# Designing a minibinder against a cupin type-2 domain-containing protein

The target is a bacterial cupin type-2 domain-containing protein.

Target sequence: MELKHFPAVDAVTFDSDKVKGVSGRVLIGKDDGAGHFCMRLFEIEPGGYTPRHSHDWEHEMFFHQGEGEVLGNGAWNAVRPGSVIYMPGGEEHQIRNTGTTPLVVVCLVPSFAPEM

Starting binder sequence: QGPFERFRELLDKLKKEAKKGNVEKAQEYKDEIIEAVEEMREGGAEHLGKEILERAEELEEDMKGMSKEEKKEFLIDFADDLRALLYF

Here is the predicted structure of the unmutated complex.
Amino acid sequence: MELKHFPAVDAVTFDSDKVKGVSGRVLIGKDDGAGHFCMRLFEIEPGGYTPRHSHDWEHEMFFHQGEGEVLGNGAWNAVRPGSVIYMPGGEEHQIRNTGTTPLVVVCLVPSFAPEM
Amino acid sequence: QGPFERFRELLDKLKKEAKKGNVEKAQEYKDEIIEAVEEMREGGAEHLGKEILERAEELEEDMKGMSKEEKKEFLIDFADDLRALLYF
């Protein structure tokens, strides 16, 4: 059994033209012995965003904290604490923080996808 | 070593050289990056690989006319942008 507290997990930061104000953590992944899915956590600063793109694998998302919007199926959809999303492979998506506090999302990918 | 890990490592090397101001050496990683992208596409990452390949193939034209300092910042952003496409 692996038990962690997420603030103690090291973060990688992203800040460039296509991604702004984002930090990411691999909470549970291959290094813990997980063989089927990887659990990541992203924190997005107010006004921050992930890339607008598509790829071949799916996401499952749980919004832990904050308020924002998710692009999916050609439309922006509001999210809040307790929002959950299935993002199919091939669908164009983006997450943006439209609120005034950090947007915190748990994001799962299949094990064959890059972890971080 | 899988193709996603090789691609990430090549971006890290490119970024490291760009941060040192070695813009010509950073650009030399372009061909290896393209090879790694083609391996990802053959391994089932067709859509992601196409997007990344287009960025990599346009690299030299995109930097045309930039100063050395501008090229340094562009290459750092290029590496960070491409790396981000893997994880989001």

All structures and binding outcomes here are computed predictions, not measurements.

## The target's Asp56 loop and Pro114 patch

The first candidate carries A45L, in a binder loop where Ala45 only grazes the target's Asp56 and Trp57. Following this change, predicted binding is essentially unaltered. Leu45 rests against Asp56, but a charged residue probably offers leucine little hydrophobic surface. The starting design remains the incumbent, the best so far.

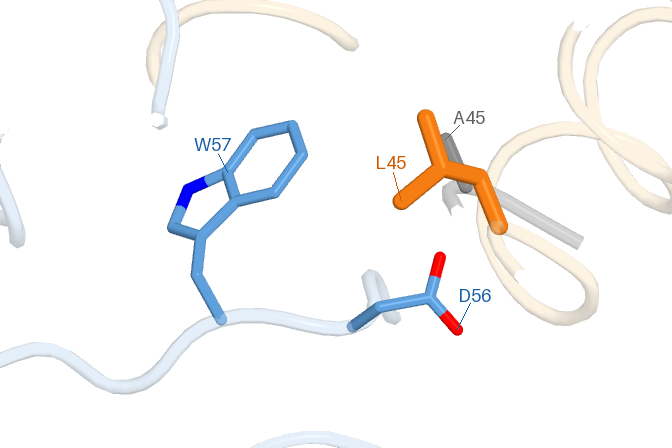
A45L beside target Asp56 and Trp57, with the old side chain gray, the new one orange and target residues blue. Throughout, dashed lines are the polar contacts of just the one model drawn; the text counts only contacts that most of the models share.

Next is H47I, in helix 3, where His47 makes a backbone hydrogen bond to the target's Asp56. Relative to the incumbent, predicted binding improves greatly. Ile47 keeps that bond and packs against target Ser54, His55 and Asp56, so its branched side chain probably fits this loop more closely. H47I is carried forward.

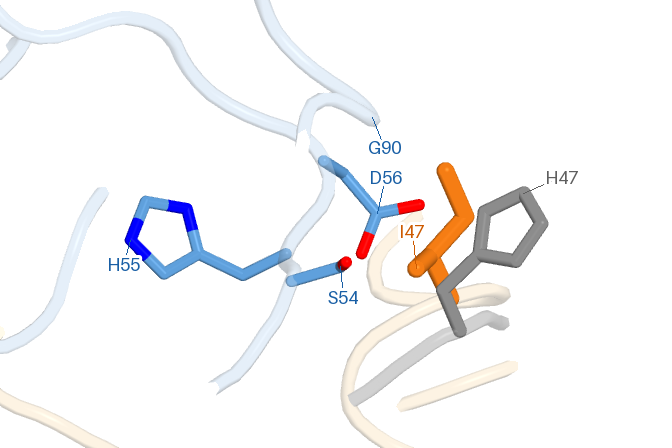
H47I with target Ser54, His55, Asp56 and Gly90.

Y87D changes a helix 4 tyrosine that lies against target Phe14, Pro114, Glu115 and Met116, its backbone bonded to Arg40. With this change included, the binder is expected to fall far below the incumbent. Of those partners, Asp87 retains only Phe14. A short, charged side chain presumably cannot cover this largely nonpolar patch.

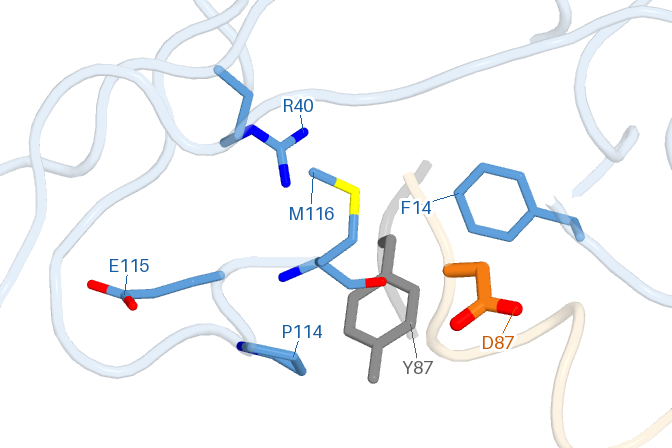
Y87D with target Phe14, Arg40, Pro114, Glu115 and Met116.

L48A shortens a helix 3 leucine that touches target His55 and Trp57 and bonds through its backbone to Asp56. Following the change, modelled binding is reduced. Ala48 keeps the same partners, but a methyl group likely buries less of their rings.

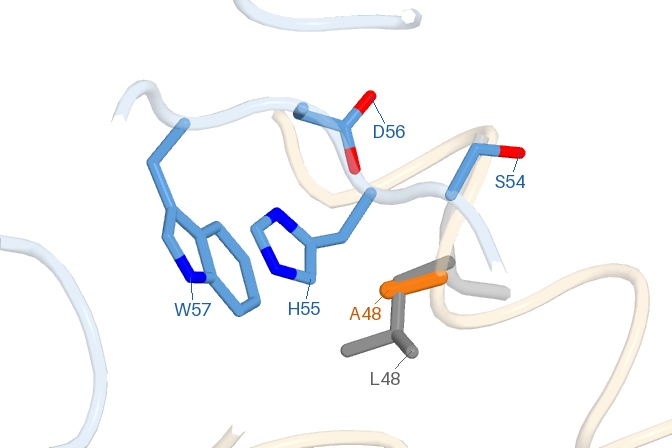
L48A with target Ser54, His55, Asp56 and Trp57.

I47K replaces the isoleucine lying along target Ser54, His55 and Asp56. Against the incumbent, predicted binding deteriorates. Lys47 keeps the backbone bond and reaches target Gly90 but leaves Ser54, suggesting that a flexible, charged chain fits less snugly than a compact hydrophobic one.

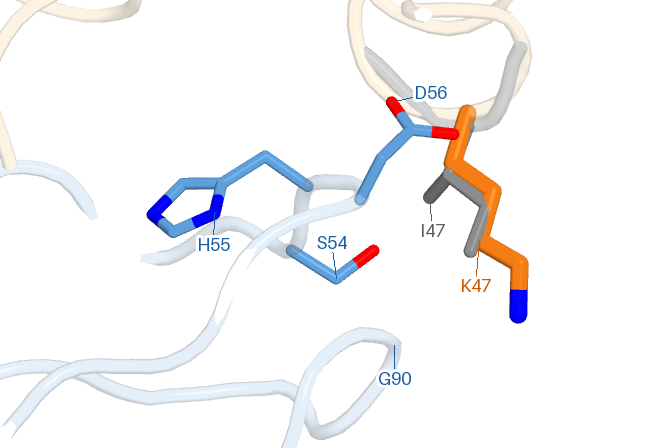
I47K with target Ser54, His55, Asp56 and Gly90.

## Helix 4 and the binder's C-terminus

D77N alters a helix 4 aspartate that only brushes target Ser16 and Asp17. With it in place, the binder is predicted to outbind the incumbent. Asn77 packs against Asp17 and hydrogen bonds to both its backbone and its side chain. A neutral amide can donate hydrogen bonds where a carboxylate would be repelled, which probably explains the gain. D77N joins H47I in the incumbent.

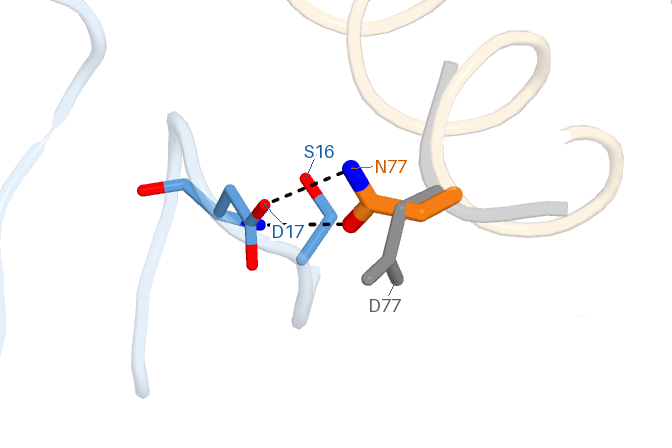
D77N with target Ser16 and Asp17.

L86Y puts an aromatic ring where Leu86 contacts the target's Pro114. Following this change, computed binding drops sharply. Tyr86 still meets Pro114, but the binder's Tyr87 loses that proline and gains packing against target Arg40 and Phe42, while binder Leu85 leaves target Pro51. The larger ring appears to disturb its neighbors.

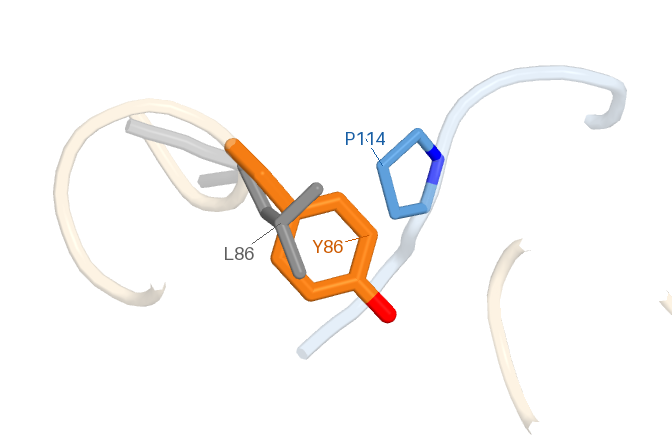
L86Y with target Pro114.

F88Y adds a hydroxyl to the binder's terminal residue. Phe88 nestles among target Phe14, Val19, Val22, Phe42, Thr50 and Pro51, while its backbone hydrogen bonds to His53, His55, His59 and His93. Relative to the incumbent, predicted binding deteriorates severely. Tyr88 keeps every partner except Val19, so the likely cost is accommodating a polar group in a close, mostly hydrophobic pocket.

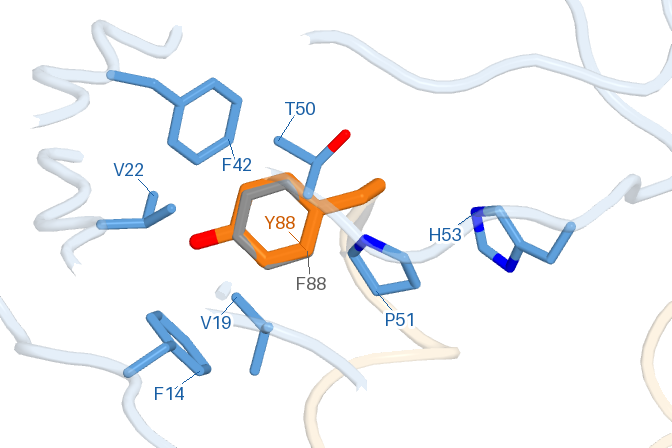
F88Y with target Phe14, Val19, Val22, Phe42, Thr50, Pro51 and His53.

A84L enlarges a helix 4 alanine that sits against the target's Val19. As long as it is included, the binder is expected to trail the incumbent by a wide margin. Leu84 gains no new partner, and the binder's Ile47, Leu48 and Asn77 each lose some contact with the target. The extra bulk may shift the whole binder.

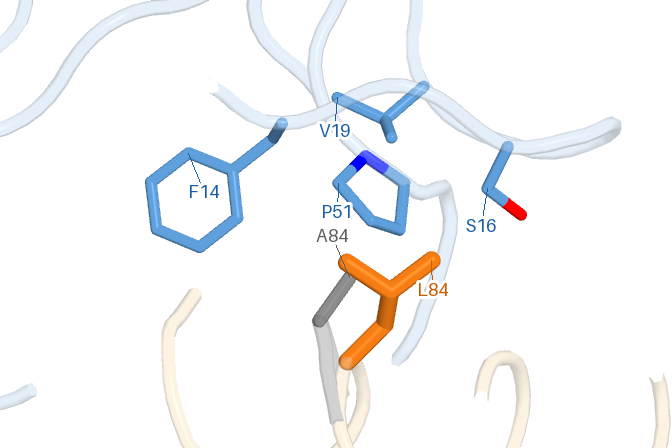
A84L with target Phe14, Ser16, Val19 and Pro51.

## Helix 3 and helix 1

R55W replaces the binder's Arg55, whose positive charge lies near that of the target's Lys18. Following the change, predicted binding is about the same. Trp55 leans on Lys18, but trading the repulsion for this packing seems to bring little. The incumbent keeps arginine.

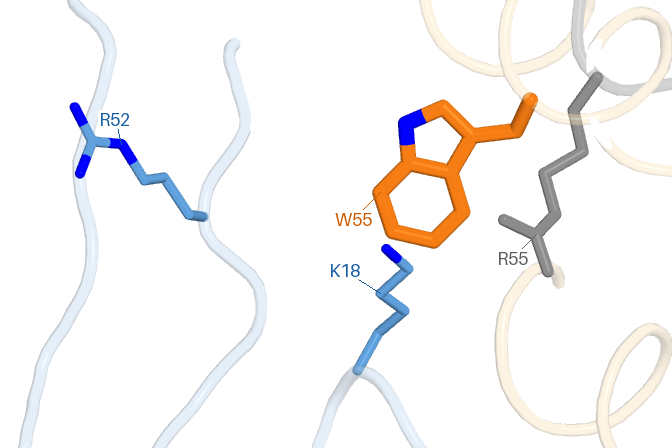
R55W with target Lys18 and Arg52.

E46R reverses the charge of Glu46, whose backbone hydrogen bonds to the target's Asp56. Compared with the incumbent, modelled binding holds steady, and the change is not kept. Arg46 makes the same bond and no salt bridge, suggesting that the main chain does the work here.

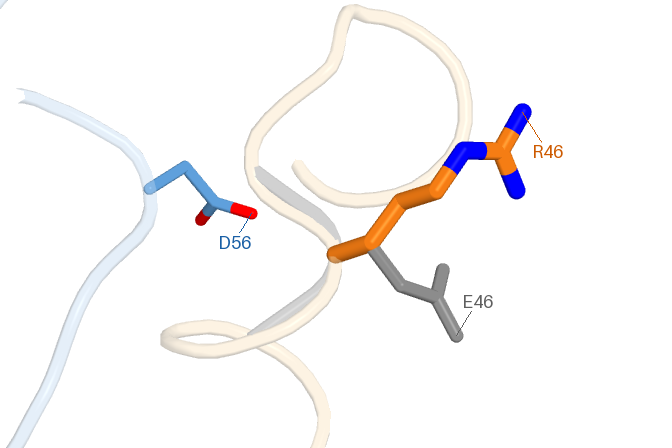
E46R with target Asp56.

L48K introduces a charge where Leu48 lies against target His55 and Trp57. With this change, the binder is predicted to underperform the incumbent badly. Lys48 keeps those contacts and even adds hydrogen bonds to target His53 and the Ser54 backbone. Those bonds probably fail to repay the cost of stripping water from a charged amine.

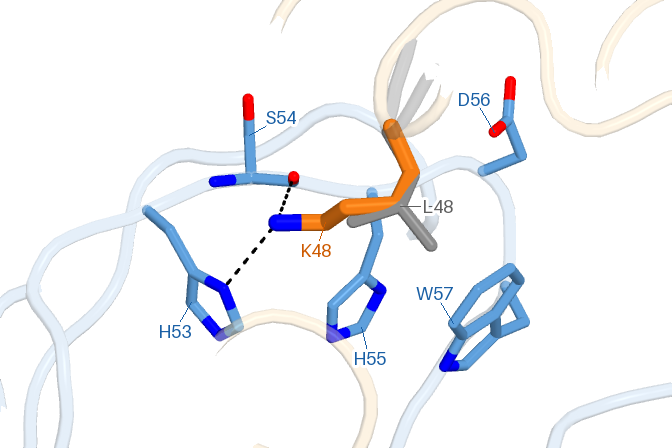
L48K with target His53, Ser54, His55, Asp56 and Trp57.

K19E reverses a charge in helix 1, where the binder's Lys19 has no lasting contact with the target. Following it, computed binding is effectively unaltered. Glu19 finds no steady partner either, which is the likely reason, and the incumbent stands.

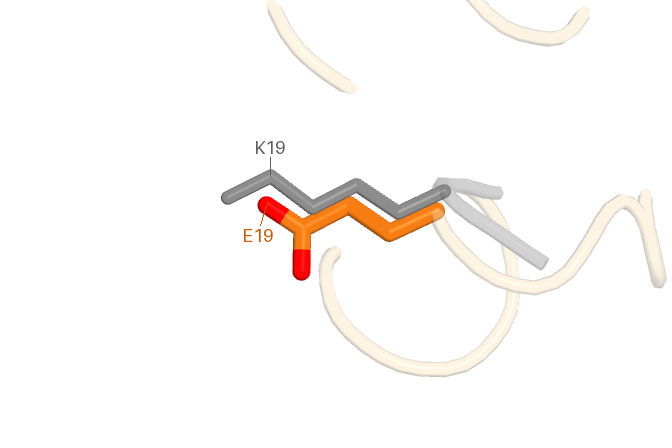
K19E, with no target residue near enough to be drawn.

## The Pro114 patch, the Asp56 loop and target Lys18

Y87F removes the hydroxyl from the ring that covers target Phe14, Pro114, Glu115 and Met116. Relative to the incumbent, predicted binding weakens. Phe87 retains all these partners and the backbone bond to Arg40. Binder Leu48 loses touch with target His55, but the contacts do not clearly explain the hydroxyl's value.

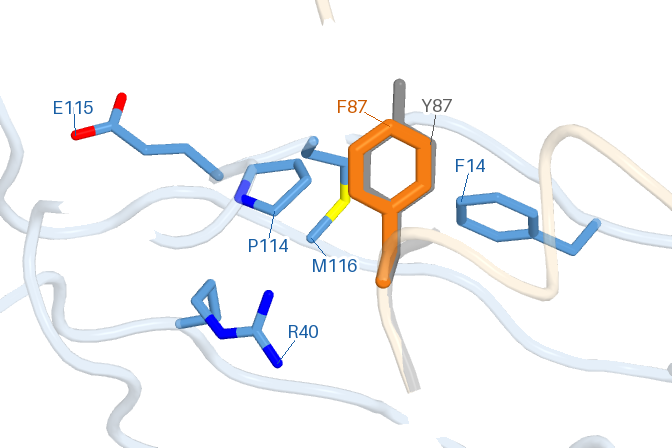
Y87F with target Phe14, Arg40, Pro114, Glu115 and Met116.

I47H puts histidine back where Ile47 meets target Ser54, His55 and Asp56. With it included, the binder is expected to underperform the incumbent. Like lysine, His47 keeps the backbone bond and trades Ser54 for target Gly90, supporting the inference that this site prefers a compact, nonpolar side chain.

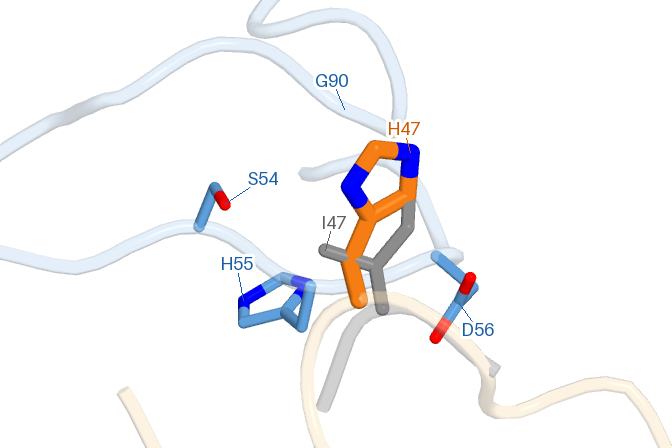
I47H with target Ser54, His55, Asp56 and Gly90.

R55E reverses the charge of the binder's Arg55, near the target's Lys18. Following this change, predicted binding is enhanced. Glu55 forms a salt bridge with Lys18, while binder Glu51 and Leu85 gain packing against target Ser54 and Lys18, respectively. Since tryptophan also removes the positive charge without benefit, the added attraction is probably what matters. R55E enters the incumbent.

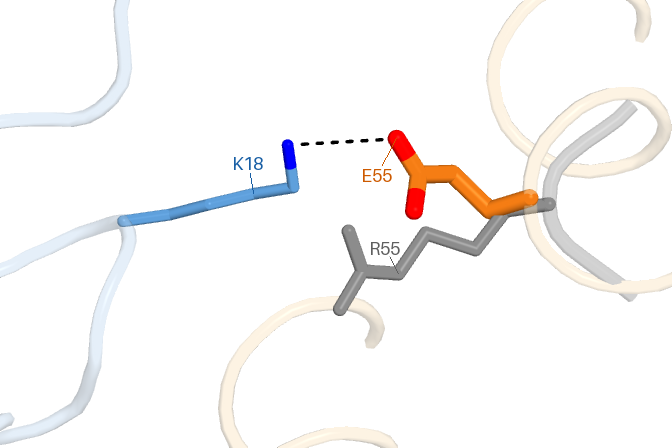
R55E with target Lys18.

L85T places a small polar residue where Leu85, in helix 4, touches target Lys18, Pro51 and His53. Against the incumbent, modelled binding persists roughly unchanged. Thr85 gives up that packing but hydrogen bonds to His53, and binder Ala84 gains contact with target Phe14. The losses and gains may cancel, and leucine stays.

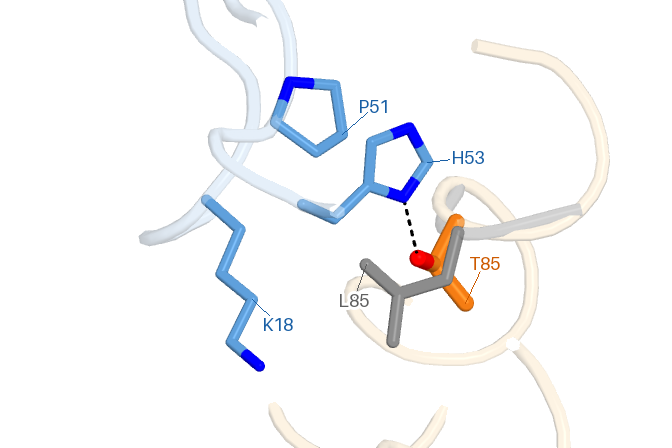
L85T with target Lys18, Pro51 and His53.

L48K is now made alongside Glu55, replacing the leucine that contacts target His55, Asp56 and Trp57. With it present, the binder is predicted to fall far short of the incumbent. This time Lys48 merely skims target His53 and Ser54, and the backbone bonds from binder positions 47 and 48 to Asp56 both disappear. The two lysine candidates differ in their contacts, yet both suggest that this site tolerates a positive charge poorly.

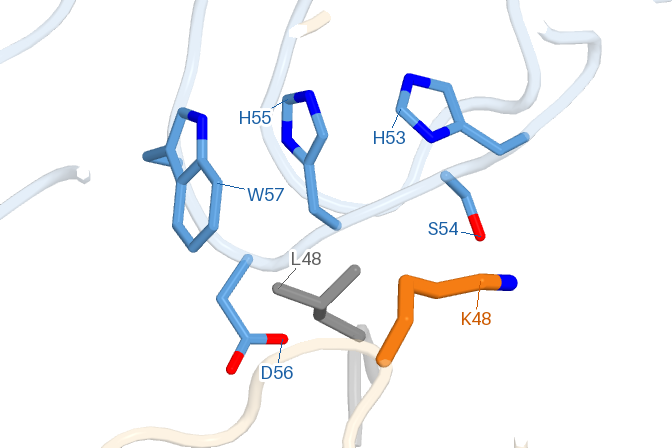
L48K with target His53, Ser54, His55, Asp56 and Trp57.

## The interface as a whole

The top-ranked design combines H47I, R55E and D77N. It is predicted to bind far better than the starting design, and its interface is modelled with confidence.

Final binder sequence: QGPFERFRELLDKLKKEAKKGNVEKAQEYKDEIIEAVEEMREGGAEILGKEILEEAEELEEDMKGMSKEEKKEFLINFADDLRALLYF

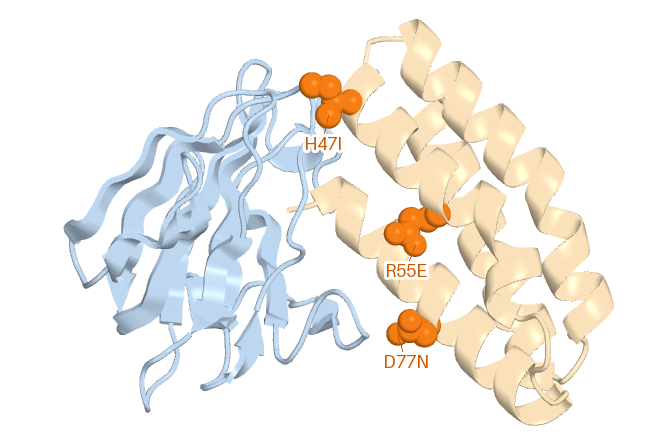
The final complex, with the target pale blue, the binder pale orange and side chains that differ from the start as orange spheres.

The predictions favor a binder anchored by its C-terminal aromatics: Phe88 in the hydrophobic pocket, its backbone bonded to the target's histidines, and Tyr87 across the Pro114 patch. Nearby, they favor a small Ala84 and an aliphatic Leu86. On helix 3, they favor hydrophobic Ile47 and Leu48 along the target loop from Ser54 to Trp57. Charged target residues are best met by complementary groups, with binder Glu55 facing Lys18 and the neutral amide of Asn77 facing Asp17.

Binder positions 19, 45, 46 and 85 tolerate the changes tried. The predictions argue against extra bulk at 84 or 86, a hydroxyl at 88, loss of the ring or hydroxyl at 87, lysine or histidine at 47, and alanine or especially lysine at 48.